Tuning a nanobody against an ASCH domain-containing protein

Target sequence: MKCLSVKQPYADLILSGRKTIENRHWNAAYRGDLLIHASANVDAEGCKRLGIDPAKLAKGAILGKVRMVDVIKYDSLDKFRFLYTKHFAPDAYYDEGKTFGLVMTQPQRFPKPVLLKGRLGMFEVRLTRTGRIETNAKRQK

Starting nanobody (VHH): EVQLVESGGGLVQAGESLRLSCAASGSISSALAVGWYRQPPGKQREGVAAINRDGTAFYAESVKGRFAISKANAKNTVYLQMNSLRPEDTAVYYCKVENVWAEYWGQGTQVTVSS

A model of the two together, with the target as the first chain:
């Protein structure tokens, strides 16, 4: 199953349903189920800006899944701004011609975070026969 | 939970002005964004104007120079001054307030601009 690593607090915002767009400076052809991994790194400035206590946020773990349904390309800063309340990124993130929004629906938070080291981009996470996330690093191959 | 009530809509002639108000039942000073959206007849809802928490206002290209958004935090009210109205501005106008974990919409107010 595909997985995407996202800094906190944005991983929690995704799984709450408040954040429906994840911005990247790359395009993706993939559509379907997507595991959301909270990276070990926290956006401390984002936490301060949003009034979110970073001490309460899970890190280095898969928190749940979403359904990736679309990718949009921002063709202006104004379009990016009008979608602020879907992506929660500051204006400075916008880079003309290079900014994409990964559109996500159907957030499903897991009862407990699954500790796993994240990777860059979209990466594969191996599941057990029962559909659980394989946490043994040797079996992730 | 925040309740929003829009007022100030109505029927006007092209070139006239209207001022919309949106009264919030709770504080808007900590909102991430407050703004106005509109739904023209038979079309999708579109953004009109918004103010971010840092006080930056921005506008749809079609209304720049004609519309002005403002807010009065002490009154928990958001305003939209609409000048030089055109028939294409005819729509239901909605107020929206967004917090970190929730968004709230008003019921809408009709604006009709006749030629």
């Amino acid at each position: 199953m595909k997985c995407l690593s996202v800094k906190q607090p944005y991983a929690d915002l995704i799984l709450s349903g408040r954040k429906t767009i994840e911005n990247r400076h790359w395009n993706a052809a993939y559509r379907g189920d997507l595991l959301i991994h909270a990276s070990a790194n926290v956006d401390a400035e984002g936490c301060k800006r949003l009034g979110i206590d970073p001490a309460k946020l899970a890190k280095g773990a898969i928190l749940g899944k979403v359904r990736m349904v679309d990718v949009i390309k921002y063709d202006s800063l104004d379009k990016f701004r009008f979608l602020y309340t879907k992506h929660f990124a500051p204006d400075a993130y916008y880079d003309e011609g290079k900014t994409f929004g990964l559109v996500m629906t159907q957030p499903q938070r897991f009862p407990k975070p699954v500790l796993l080291k994240g990777r860059l981009g979209m990466f594969e996470v191996r599941l057990t026969r029962t559909g659980r996330i394989e946490t043994n690093a040797k079996r992730q191959k | 939970e925040v309740q929003l009530v829009e007022s100030g809509g109505g029927l006007v002639q092209a070139g006239e002005s209207l001022r919309l108000s949106c009264a919030a039942s709770g504080s808007i000073s900590s909102a991430l964004a407050v703004g106005w959206y509109r739904q023209p007849p038979g079309k999708q809802r579109e953004g009109v104007a918004a103010i971010n928490r840092d006080g930056t206002a921005f506008y749809a290209e079609s209304v720049k120079g004609r519309f002005a958004i403002s807010k009065a935090n002490a009154k928990n009210t958001v305003y939209l001054q609409m000048n030089s109205l055109r028939p294409e501005d005819t729509a239901v106008y909605y107020c929206k307030v967004e917090n970190v974990w929730a968004e709230y919409w008003g019921q809408g107010t009709q604006v009709t601009v006749s030629s």

The site on this ASCH domain-containing protein mixes helix and loop. The target's helices supply L13, S16, R49, L50, D78, R81, F82 and D91, and its loops supply R18, I52, Y84, T85 and F88. Both chains are numbered sequentially, so the nanobody positions do not follow an antibody numbering scheme. All structures and effects here are predictions from a structural model, and none has been verified by measurement.

Each variant carries one binder mutation, made on and compared with the running best, which at first is the starting nanobody.

The first variant is A102→G in CDR3, where the alanine only grazes the target's R18. This mutation likely makes the nanobody a looser binder than the running best, and it is dropped. The model cannot place the variant on the target with confidence, so there are no new contacts to read. One possibility is that glycine adds flexibility to a loop whose backbone, at N99 and V100, hydrogen-bonds to R18.

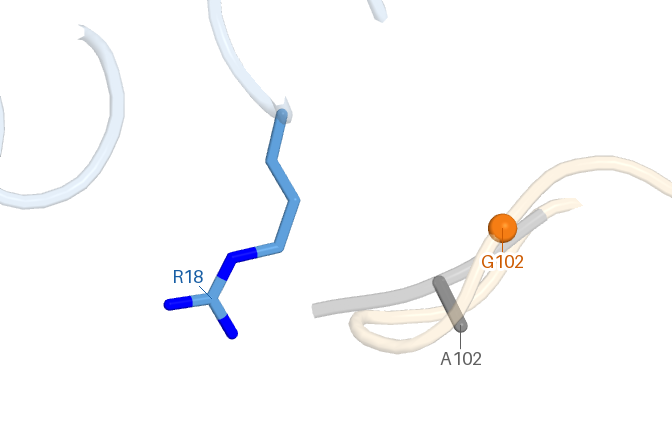
A102→G beside the target's R18, with the old side chain in gray, the new one in orange and target residues in blue. Dashes in these pictures mark polar contacts in a single prediction; the description keeps to bonds found in a majority of the models.

A102→S gives that same alanine, at the edge of the target's R18, a hydroxyl. Think of it as a neutral mutation for predicted binding, so alanine stays. The serine hydrogen-bonds to R18 through its backbone, with no clear benefit. Together with the glycine result, this suggests that a small side chain helps steady the loop, while the hydroxyl adds little.

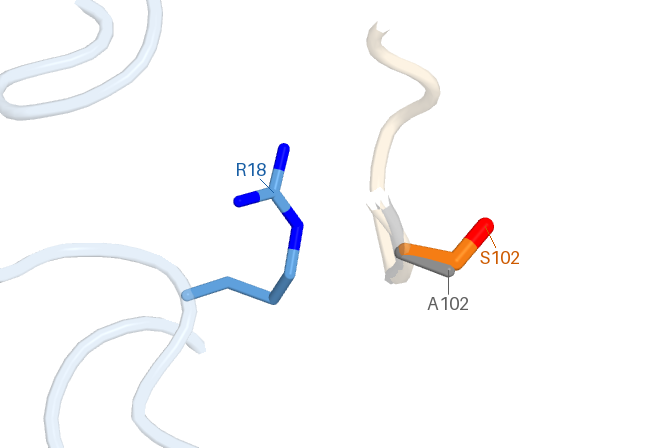
A102→S near the target's R18.

In CDR1, L32→Y replaces a leucine that rests against the target's L50 and F88. Against this target, it makes for a worse binder in the prediction, and leucine is kept. No reliable pose emerges. Tyrosine is longer, more rigid and polar at its tip, so it may be an awkward fit for a greasy spot that accommodates leucine.

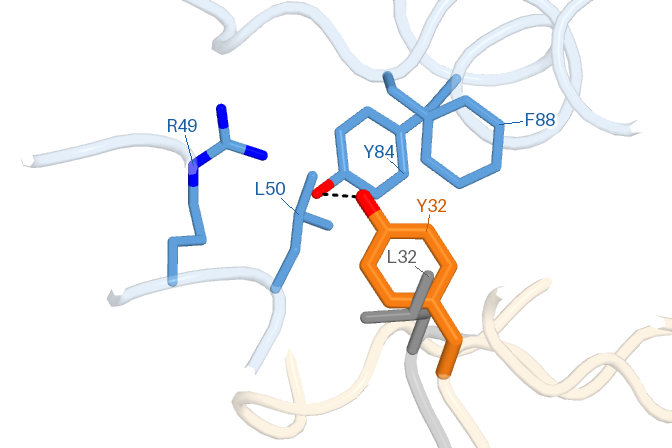
L32→Y with the target's R49, L50, Y84 and F88.

N52→K changes a CDR2 asparagine that just brushes the target's Y84. With lysine introduced, the predicted verdict for binding is a large improvement, and this becomes the running best. K52 lies against Y84 and forms a salt bridge with the target's D91. Lysine seems to suit both neighbors: its hydrocarbon stem can cover the aromatic ring, while its charged tip reaches an acid that the shorter, neutral asparagine did not engage.

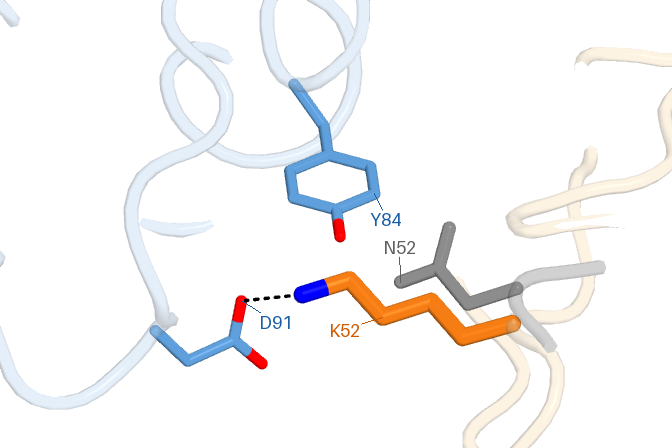
N52→K with the target's Y84 and D91.

With K52 in place, L32→P swaps out the leucine that contacts the target's L50 and F88. By the model's reckoning, this variant is a much weaker binder than the running best, and it is set aside. Its position on the target is uncertain. Proline has less reach than leucine and restricts the backbone, so it could both give up the hydrophobic contact and distort CDR1.

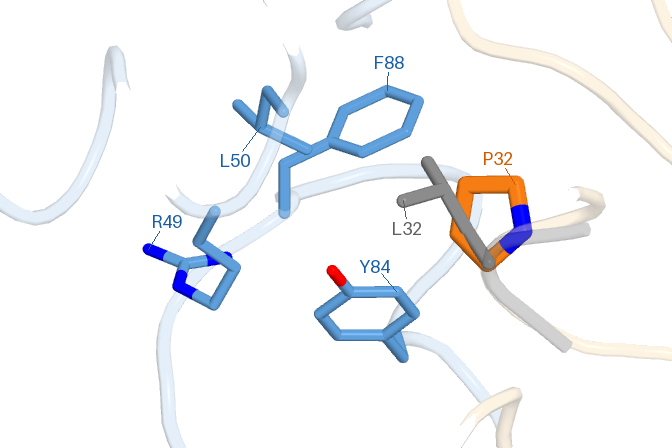
L32→P with the target's R49, L50, Y84 and F88.

K52→V exchanges the lysine that meets the target's Y84 and D91 for a short, branched hydrophobe. It likely makes the nanobody a far looser binder, so K52 stays. The model finds no convincing arrangement for the complex. Valine cannot form the salt bridge, and like asparagine it is short, which suggests that this position rewards reach and positive charge over hydrophobicity alone.

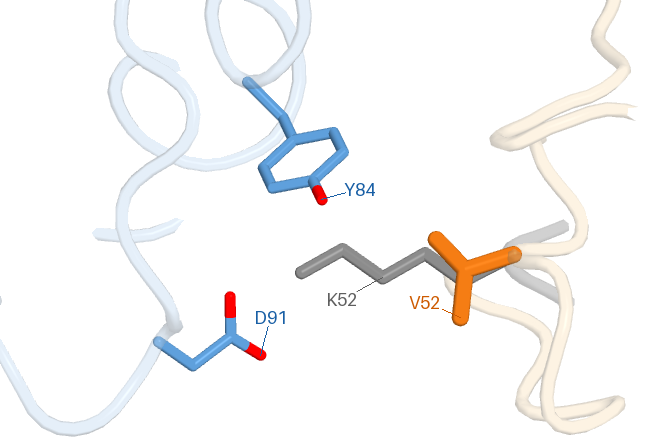
K52→V with the target's Y84 and D91.

Further along CDR2, T56→R replaces a threonine in marginal contact with the target's R81 and D91. Think of this as a major downgrade to predicted binding, and threonine is retained. There is no trustworthy pose to explain why. An arginine might in principle pair with D91, but K52 already does so, and a bulky new cation could crowd that pair or be repelled by R81.

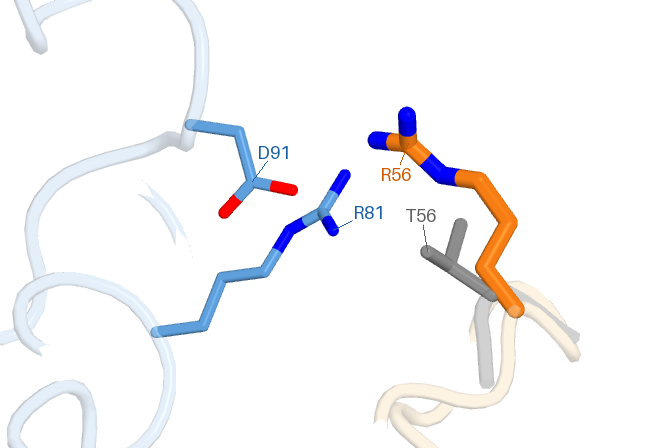
T56→R with the target's R81 and D91.

Back in CDR3, W101→E replaces a tryptophan nestled against the target's L13, S16 and I52. The model expects this to make for a worse binder, and it is not carried forward. The glutamate loses the tryptophan's contacts and only skims R18. The likely problem is that a broad ring covering a mostly nonpolar patch has given way to a smaller, charged group that prefers water, with no salt bridge to compensate.

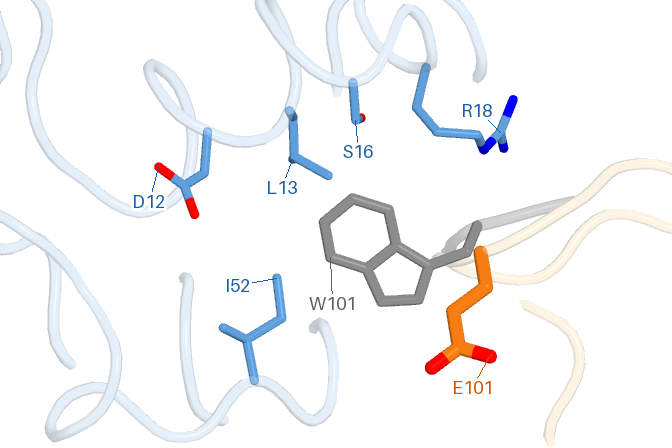
W101→E with the target's D12, L13, S16, R18 and I52.

F58→Y adds a hydroxyl to the CDR2 phenylalanine that leans on the target's R81 and F82. If it is introduced, the computed verdict for binding is essentially no change, so F58 remains. The tyrosine keeps those contacts and adds a hydrogen bond to the backbone of R81. The ring probably does the useful work, and the new bond may only repay the cost of taking the hydroxyl out of water.

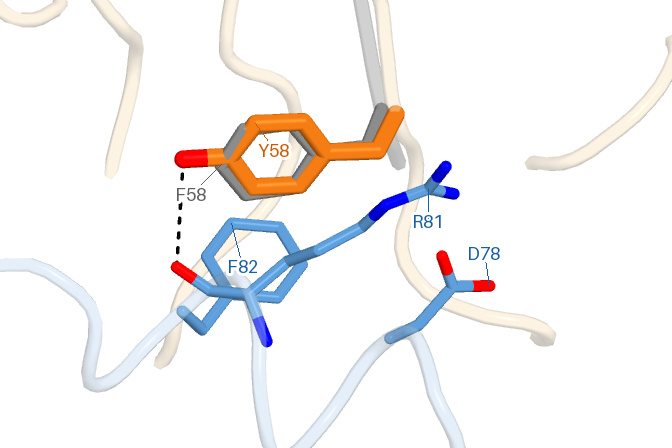
F58→Y with the target's D78, R81 and F82.

F58→V puts a smaller, aliphatic side chain in place of the ring that meets the target's R81 and F82. By the model's reckoning, the variant is a weaker binder than the running best, which stands. Valine still touches both residues, so the list of partners does not explain the loss. Presumably it covers less of them, and it has no flat aromatic face to offer an arginine or a phenylalanine.

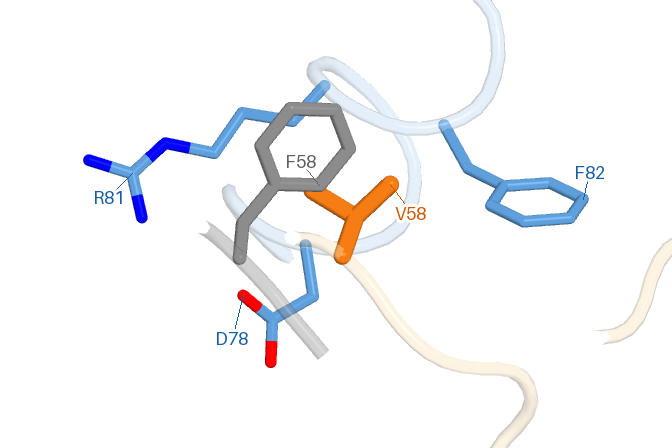
F58→V with the target's D78, R81 and F82.

L32→Y now comes up on the K52 background, where the leucine still sits against the target's L50 and F88. It likely makes the nanobody a much looser binder than the running best, and leucine again stays. This time there is a pose to inspect, with the tyrosine touching L50, F88 and also Y84. The contacts alone do not account for the drop, though the larger ring may disturb the fit around Y84, which K52 also uses. Touching more of the target does not guarantee a better fit.

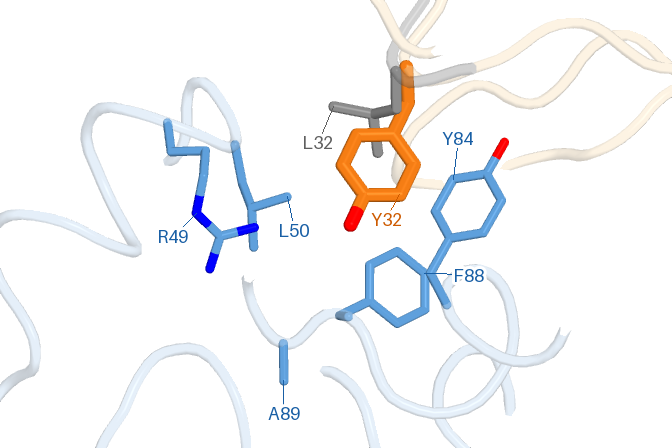
L32→Y on the K52 background, with the target's R49, L50, Y84, F88 and A89.

E98→D shortens a CDR3 acid that, in the running best, rests against the target's T85 and hydrogen-bonds to it. Think of it as an upgrade to predicted binding, and the new running best carries both K52 and D98. The aspartate keeps the T85 interactions and makes a salt bridge with the target's R18, a pairing that E98 had in the starting design but lacked in the K52 model. The binder's A102 also gains a backbone hydrogen bond to R18. The shorter side chain may hold its charge in a better place and let the loop settle around that arginine.

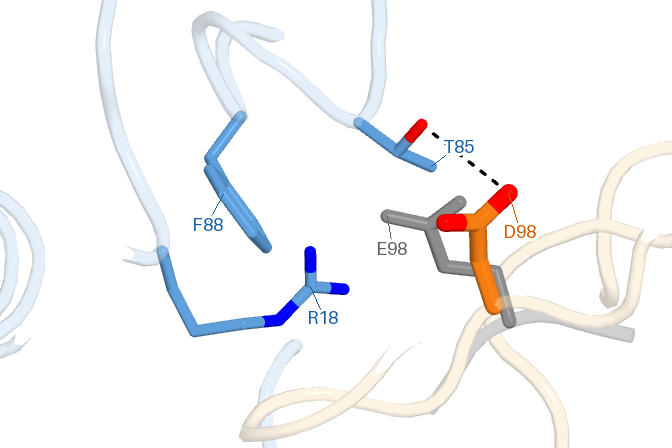
E98→D with the target's R18, T85 and F88.

A33→M lengthens a CDR1 alanine that scarcely reaches the target's T85. Against the target, it makes for a better predicted binder, and M33 joins K52 and D98 in the running best. The methionine settles against both Y84 and T85. Its flexible, nonpolar side chain probably fills space that alanine left empty, next to target residues already engaged by K52 and D98.

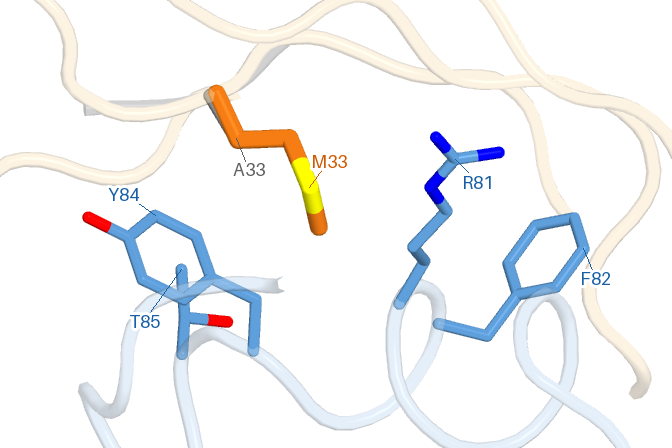
A33→M with the target's R81, F82, Y84 and T85.

On this background, F58→G removes the whole side chain that lies against the target's R81 and F82. If it is introduced, the predicted verdict for binding is severe impairment, so phenylalanine is kept. The model cannot settle on a binding pose. Glycine would leave that surface uncovered and may loosen the local backbone too, which fits the smaller loss seen with valine.

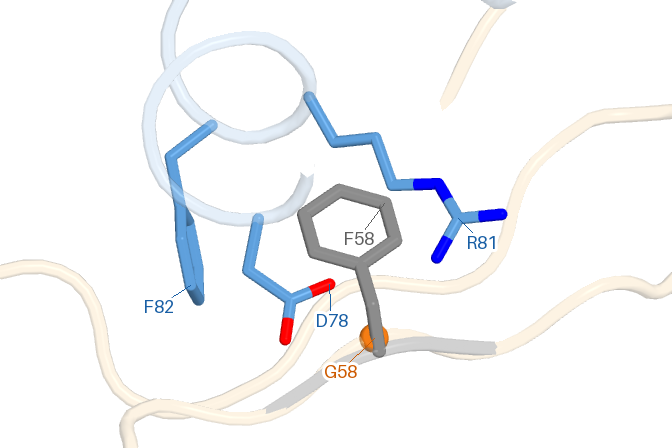
F58→G laid onto the earlier design's pose, with the target's D78, R81 and F82.

F58→K trades the same ring, with its contacts to the target's R81 and F82, for a long, positively charged side chain. By the model's reckoning, this variant is a far weaker binder than the running best, and it is dropped. Its placement is also unreliable. Although the target's D78 is nearby, lysine would lose the aromatic contact and bring a like charge toward R81. Of the replacements tried here, only the one that keeps a ring holds level.

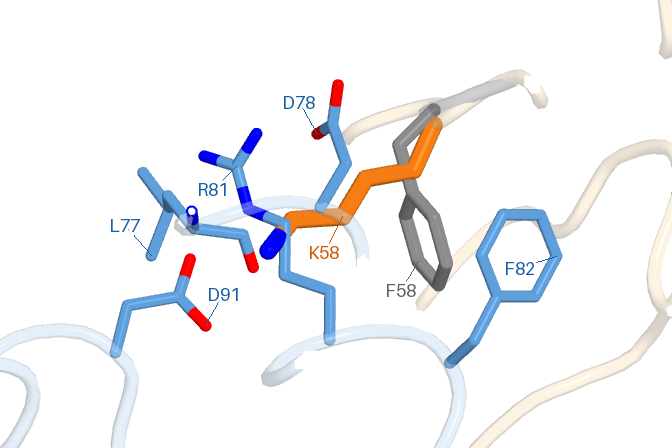
F58→K laid onto the earlier design's pose, with the target's L77, D78, R81, F82 and D91.

The overall best design is A33→M/N52→K/E98→D. It is predicted to bind far better than the starting nanobody, and the model is confident about its interface.

Final sequence: EVQLVESGGGLVQAGESLRLSCAASGSISSALMVGWYRQPPGKQREGVAAIKRDGTAFYAESVKGRFAISKANAKNTVYLQMNSLRPEDTAVYYCKVDNVWAEYWGQGTQVTVSS

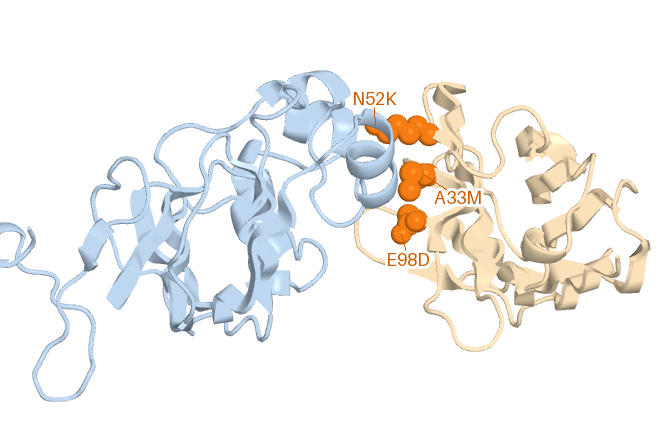
The whole final complex, with the target in pale blue, the binder in pale orange and the side chains of A33→M/N52→K/E98→D as orange spheres.

For this target, the predictions favor a binder that closes in around its Y84 and T85. That means a long cation at binder position 52 to lie along Y84 and reach D91, a flexible hydrophobe such as methionine at 33, and a short acid at 98 to link T85 with R18. They also favor leucine at 32 against the target's L50 and F88, an aromatic ring at 58 against R81 and F82, and tryptophan at 101 over L13, S16 and I52.

The target's R18 is further held by the binder's E103 and by the backbone of N99, V100 and A102, where alanine and serine did about equally well. The binder's R53 hydrogen-bonds to the backbone of the target's R49, and framework K64 pairs with D78, though neither was tested by mutation. The predictions argue against tyrosine or proline at 32, short uncharged residues at 52, arginine at 56, small or positively charged residues at 58, an acid at 101 and glycine at 102.